A nanobody against an archaeal UPF0033 domain-containing protein

The target is a UPF0033 domain-containing protein from Archaea, or possibly one domain of it.

Target sequence: MGGEKIDLKPLEENRYELDVRGYSCPYPEVFARRALEKIDSGEILELKLDNKPSCERVPLAVEEEGHECLDVDQLEKALWIIRIRKKIN

Starting nanobody sequence: EVQLVESGGGLVQPGGSLTLSCAASGFTFEFSNMAWYRQAPGKKRELVAGISLVGKIKYMDSVKGRFTISRDNAKNSVYLQMNSLRAEDTAVYYCARVLGIWRPDEDDVTSWGQGTLVTVSS

Predicted structure:
């Protein structure tokens, strides 16, 4: 599994962005899980996606690991944002 | 425009039951976490039950086994079935759209309904 494509960008105040547009199942959920491993408890990951099937699958995957999907928002035809709060240990 | 409209409140005797309903509009309901809060006179508003966008459910301890939260994404609705009601359940009940259900922090509430009054008295 190639981890070199994860470009986790800090936003403001305990928030990070990961753009996984261009990838299909199962890579958006794999990359989301990997990104969540790299941030601290309670921090927010904003995941950019370009397709609705991934927007249905990623929330299930991250919730299965105990993280919390805060919302799924479509900003443009091919731009979806999923906001995820990393679980508190 | 986000709207949350509660119904089903009323006066009931201890031990009775009520079903609260919340009709939602103005947002993508299936992609939203939803909750019921309540506020008794002189108290802060508190989380009663939450249901996440993936169907996970949380209840406050005092209502576990008596209340049941559910959602119907086809009808854009969330429900609270309240059984075995007690005087301490008297409150205004609010439907809420929330960022999370596991932290009972009102700062996570993004939208509130108008509230529906539930009165439990003998």
């Amino acid at each position: 599994m190639g981890g070199e494509k994860i470009d986790l960008k800090p936003l403001e105040e305990n928030r990070y962005e990961l753009d996984v547009r261009g990838y299909s199942c199962p890579y958006p959920e794999v990359f989301a899980r990997r990104a969540l491993e790299k941030i601290d408890s309670g921090e927010i990951l904003e995941l950019k996606l370009d397709n609705k099937p991934s927007c249905e699958r990623v929330p299930l995957a991250v919730e299965e690991e105990g993280h919390e999907c805060l919302d799924v928002d479509q900003l443009e035809k091919a731009l979806w944002i999923i906001r995820i709060r990393k679980k508190i240990n | 425009e986000v709207q949350l409209v509660e119904s089903g409140g009323g006066l009931v005797q201890p031990g009775g039951s009520l079903t609260l309903s919340c009709a939602a509009s103005g947002f993508t309901f299936e992609f939203s976490n939803m909750a019921w809060y309540r506020q008794a006179p002189g108290k802060k508003r508190e989380l009663v039950a939450g249901i996440s966008l993936v169907g996970k459910i949380k209840y406050m301890d005092s209502v576990k086994g008596r209340f049941t939260i559910s959602r119907d994404n086809a009808k854009n609705s969330v429900y609270l079935q309240m059984n075995s009601l007690r005087a301490e359940d008297t409150a205004v009940y609010y439907c809420a759209r929330v960022l999370g259900i596991w932290r009972p922090d009102e700062d996570d509430v993004t939208s509130w309904g108008q509230g529906t009054l539930v009165t439990v008295s003998s």

The site on the target spans helical residues (Lys52, Pro59, Leu60, Glu63), strand residues (Glu68 to Val72, Trp80, Arg85) and the loop residue His67. Numbering is sequential along each chain and follows no antibody scheme. All structures and binding effects described here are computed rather than measured. Each trial edits the baseline, the best nanobody so far, and is compared with it.

In trial 1, R103K in CDR3 ranks about level with the baseline and is not kept. Binder Arg103 lies near the like charge of target Arg85, whereas the lysine rests against target Ile88. The position stays positive, which may be why little changes.

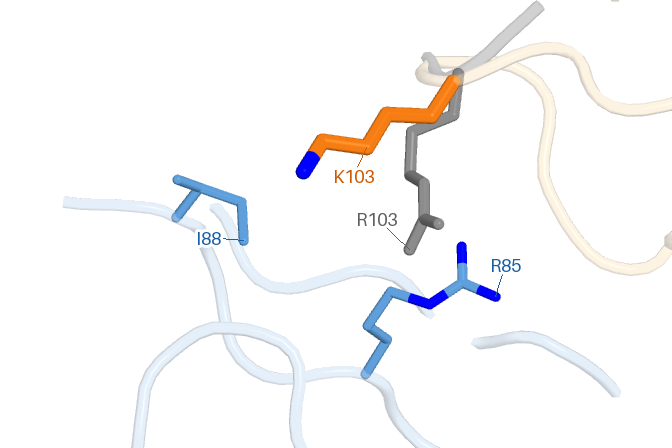
R103K is shown with target Arg85 and Ile88, with the old side chain gray, the new one orange and target residues blue. Throughout, dashed lines are the polar contacts of just the one model drawn; the text goes by what most predictions agree on, which may be fewer bonds.

Trial 2 pairs N33F in CDR1 with V98I in CDR3 and scores far below the baseline. Binder Asn33 hydrogen-bonds to the backbone of target Cys69, while Val98 only grazes target Leu70. The variant cannot be placed reliably on the target. A phenyl ring cannot make that hydrogen bond, a plausible cause, although neither edit is tested alone.

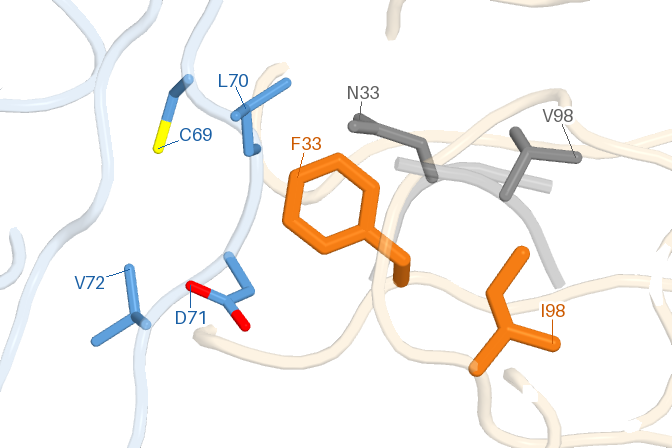
N33F and V98I are shown with target Cys69, Leu70, Asp71 and Val72.

Trial 3, L53N in CDR2, is predicted to impair binding severely. The leucine lies against target Pro59 and Cys69, and with asparagine no dependable binding mode emerges. A polar amide probably makes a poor partner for this nonpolar patch.

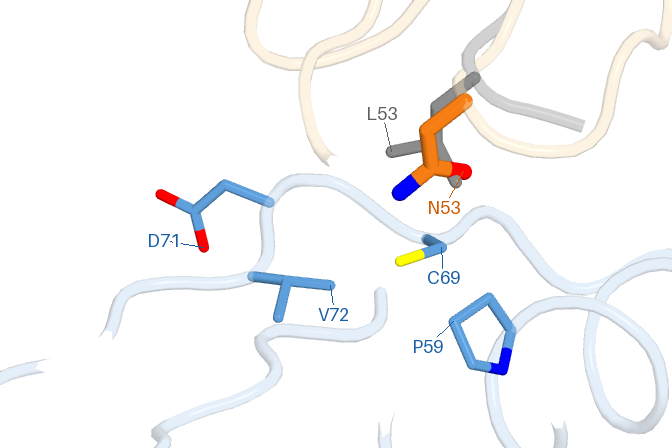
L53N is shown with target Pro59, Cys69, Asp71 and Val72.

The CDR3 edits of trial 4, V98E and D108E, leave the ranking essentially unchanged, so the baseline stays. Glutamate at binder position 98 skims target Leu70 as valine does, and Glu108 preserves the aspartate's salt bridge to target Arg85.

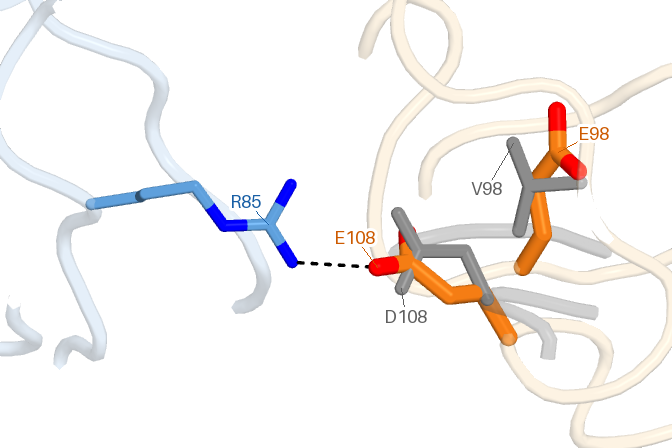
D108E and V98E are shown with target Arg85.

In trial 5, E30A in CDR1 and V54K in CDR2 come out far behind in the prediction. Binder Glu30 forms a salt bridge with target Lys52, and Val54 nestles against target Pro59, Leu60 and Glu63. The variant's placement is uncertain. The lost charge pair, a long charged chain in a largely nonpolar spot, or both could be responsible.

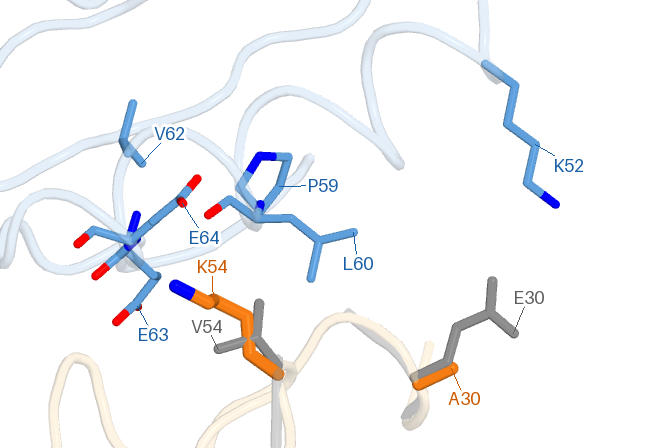
V54K and E30A are laid onto the baseline's pose, with target residues including Lys52, Pro59, Leu60 and Glu63.

Trial 6 combines L99I and G100A in CDR3 and ranks much lower. In the baseline, Leu99 leans on target Leu70 and Gly100 brushes target Glu68, but the variant yields no trustworthy complex. Both edits add bulk near the backbone, which may disturb the loop's shape.

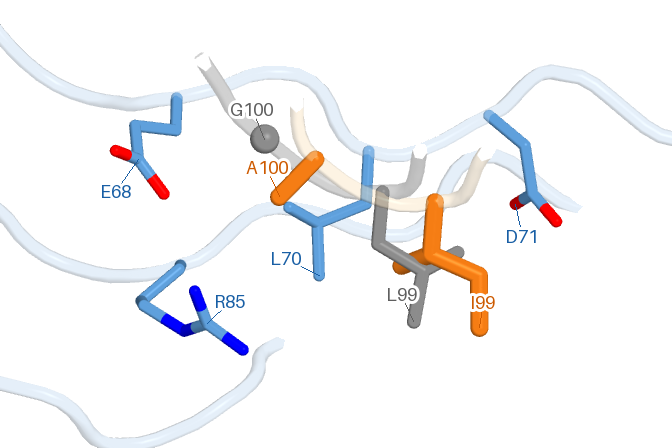
L99I and G100A are shown with target Glu68, Leu70, Asp71 and Arg85.

I101K, the CDR3 edit of trial 7, is expected to reduce affinity sharply. Binder Ile101 hydrogen-bonds through its backbone to target Glu68, and the variant has no well-defined position. Lysine could in principle make the same bond, so this contact does not explain the loss.

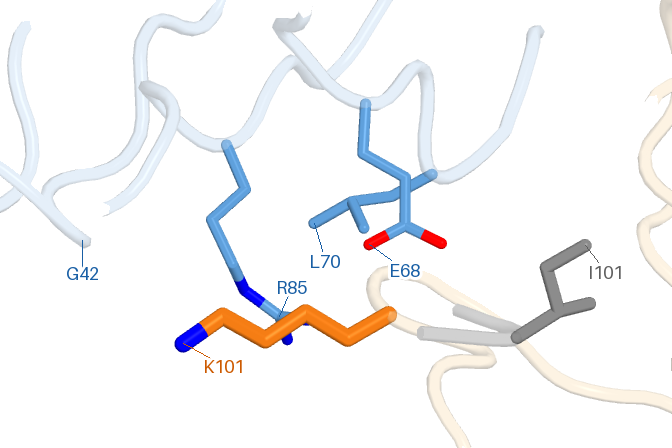
I101K is laid onto the baseline's pose, with target Gly42, Glu68, Leu70 and Arg85.

With L53H in CDR2 and L99Y in CDR3, trial 8 scores far below the baseline. Binder Leu53 contacts target Pro59 and Cys69, and binder Leu99 contacts target Leu70. No reliable arrangement is found once both become more polar rings, perhaps because these surfaces suit aliphatic side chains.

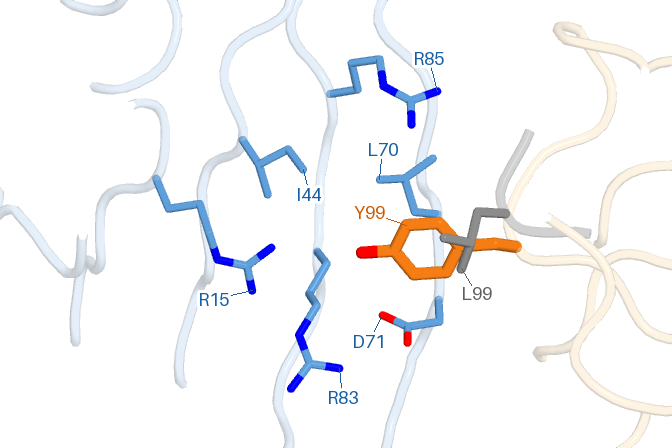
L99Y is shown with target residues including Leu70, Asp71, Arg83 and Arg85.

In trial 9, G100N ranks far lower. The binder's glycine makes only glancing contact with target Glu68, yet replacing it leaves the complex ill-defined. Both variants that give this position a side chain fare badly, suggesting that the loop needs glycine's small size or backbone freedom.

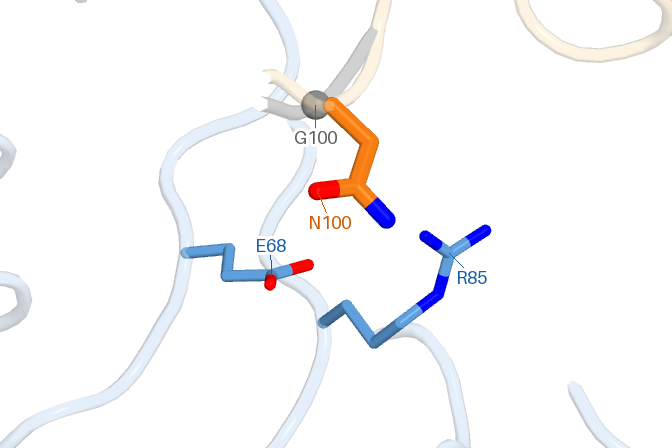
G100N is shown with target Glu68 and Arg85.

Trial 10, D108E alone, comes out ahead in the prediction and becomes the baseline. The salt bridge to target Arg85 persists, and glutamate's extra methylene may let it form with less strain. This also suggests that V98E cancels the benefit in trial 4.

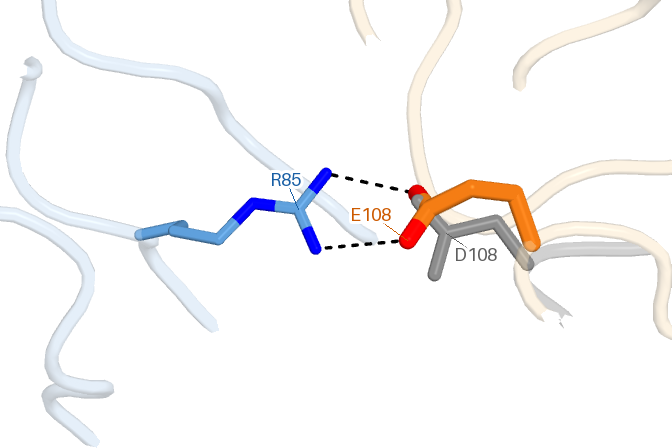
D108E is shown with target Arg85.

Trial 11 pairs F31Y in CDR1 with W102E in CDR3 and is predicted to improve binding, so both are carried forward. Binder Phe31 touches target Val72 and Trp80, whereas Tyr31 keeps only Val72. Binder Glu102 lies against target Glu68, as the tryptophan does, and adds a backbone hydrogen bond to it. That bond may outweigh the cost of bringing two acids together, but neither edit can be credited separately.

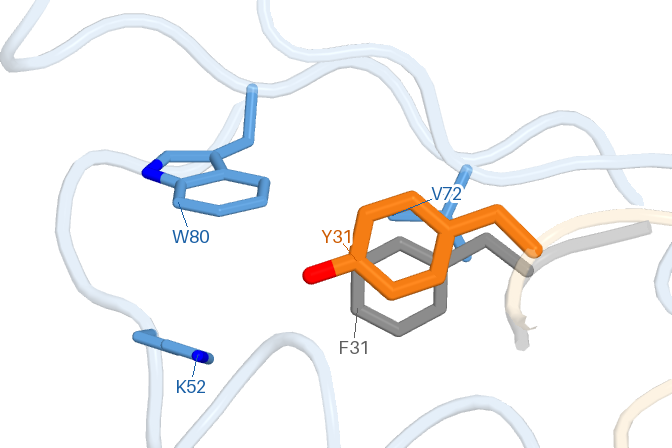
F31Y is shown with target Lys52, Val72 and Trp80.

In trial 12, S32H in CDR1 scores above the baseline and is kept. The serine has no consistent contact with the target, while histidine reaches target Asp71. The larger polar ring probably extends the interface along the strand.

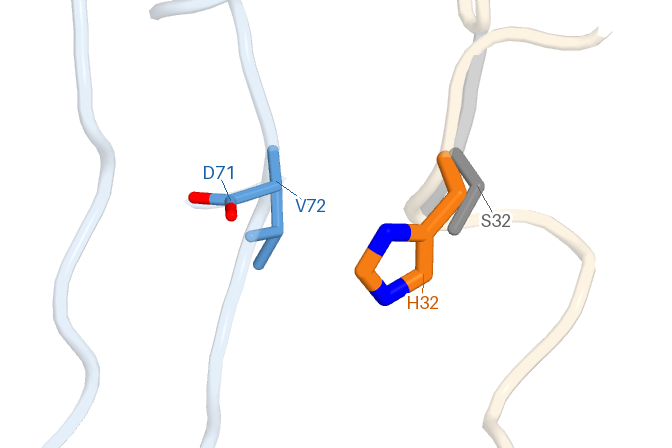
S32H is shown with target Asp71 and Val72.

H32N and V54W together put trial 13 far behind in the prediction. The binder gives up the histidine against target Asp71 and the valine against target Pro59, Leu60 and Glu63, and its placement becomes doubtful. Tryptophan may be too large to sit against the helix, though losing the histidine could also matter.

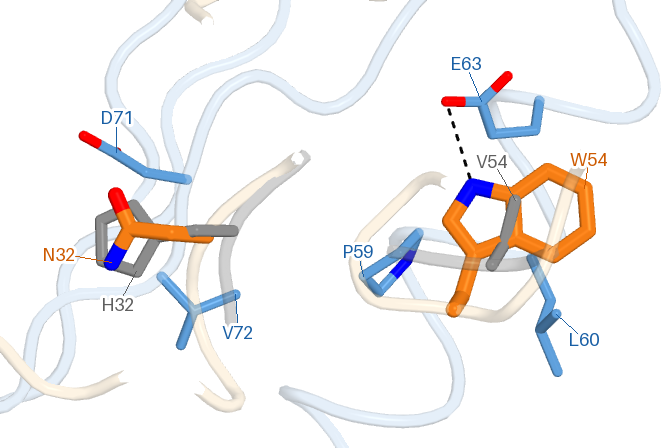
V54W and H32N are shown with target Pro59, Leu60, Glu63, Asp71 and Val72.

Trial 14, P104G in CDR3, scores on a par with the baseline and is not adopted. Neither proline nor glycine holds a lasting contact with the target, consistent with a tolerant position.

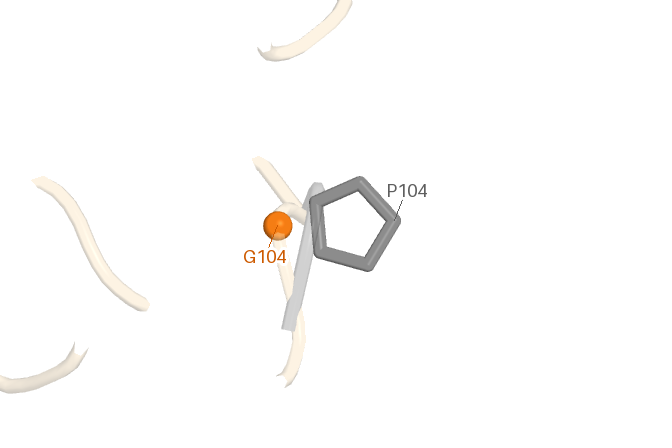
P104G is shown, with no target residue near enough to be drawn.

In trial 15, N33M is expected to reduce affinity greatly. In this baseline, binder Asn33 hydrogen-bonds to the backbone of target Cys69 and Leu70. Methionine cannot replace the amide in those bonds, which likely explains why no credible complex results.

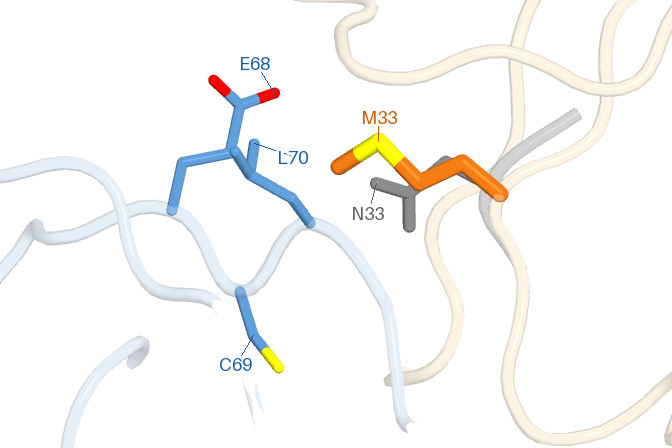
N33M is shown with target Glu68, Cys69 and Leu70.

Trial 16 combines K56R in CDR2 with R103S, P104G and D107S in CDR3 and ranks higher, so all four join the baseline. Binder Lys56 engages only target Glu63, through packing, a salt bridge and a hydrogen bond to its backbone. Arg56, with its broad guanidinium group, instead forms salt bridges with both target Glu63 and Glu68. R103S removes a positive charge that lies against target Arg85, and none of the three new CDR3 residues keeps a regular target contact. Better charge matching is a reasonable inference, but each edit's share is unknown.

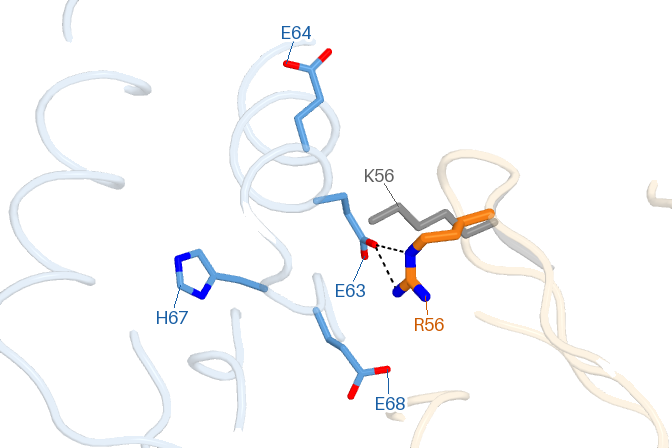
K56R is shown with target Glu63, Glu64, His67 and Glu68.

Trial 17 combines Y31F, N33Y, V54L and E102N and scores far below the baseline. Before the edits, binder Tyr31 rests on target Val72 and shares a backbone-to-backbone hydrogen bond with it. Binder Asn33 bonds to target Cys69, binder Val54 meets the helix, and binder Glu102 contacts target Glu68. The variant cannot be positioned with any certainty. Losing Asn33 may be enough, given trial 15, though the other edits could contribute.

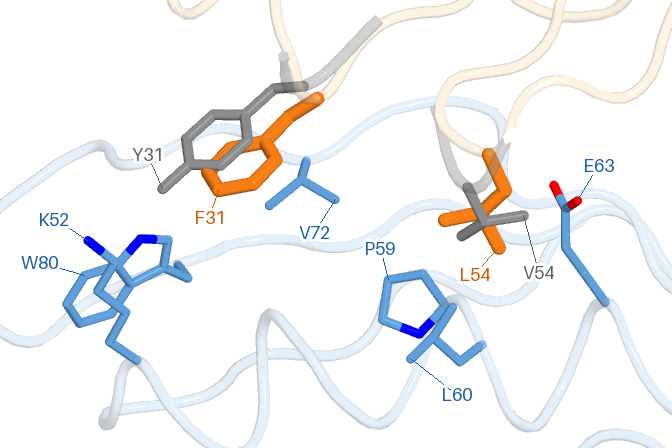
Y31F and V54L are shown with target Lys52, Pro59, Leu60, Glu63, Val72 and Trp80.

The best design overall comes from trial 16 and carries F31Y, S32H, K56R, W102E, R103S, P104G, D107S and D108E. It ranks far higher than the starting nanobody, and its interface is predicted with confidence.

Final sequence: EVQLVESGGGLVQPGGSLTLSCAASGFTFEYHNMAWYRQAPGKKRELVAGISLVGRIKYMDSVKGRFTISRDNAKNSVYLQMNSLRAEDTAVYYCARVLGIESGDESEVTSWGQGTLVTVSS

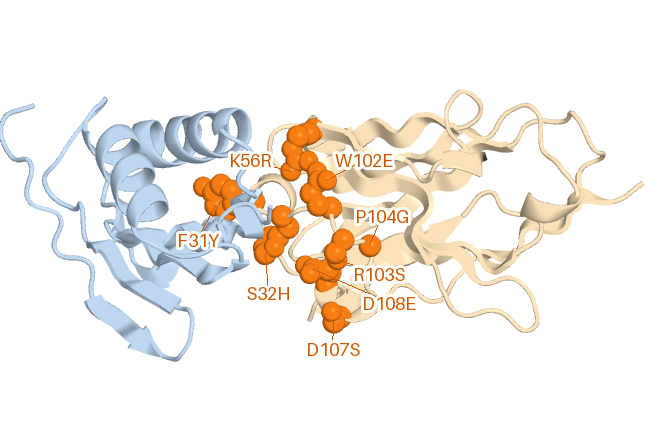
The whole final complex is shown with the target pale blue, the binder pale orange and side chains that differ from the start as orange spheres.

The predictions favor a binder that hydrogen-bonds along the target strand from Glu68 to Val72 and sets aliphatic side chains against the neighboring helix. On the binder, this means an amide at position 33 for the backbone of target Cys69, tyrosine at 31 against target Val72, and backbone bonds from 101 and 102 to target Glu68. Binder Leu53 and Val54 cover the patch around target Pro59, although Val54 is only ever replaced alongside other edits. Histidine at binder position 32 is also favored, even though its contact with target Asp71 is not evident in the final complex.

Around this core, the predictions favor complementary charges: arginine at binder position 56 for target Glu63 and Glu68, and glutamate at 108 for target Arg85. Single edits argue against methionine at binder position 33, asparagine at 53 or 100, and lysine at 101. Combined edits caution, less directly, against aromatic rings at 33, larger side chains at 54 and replacing Leu99.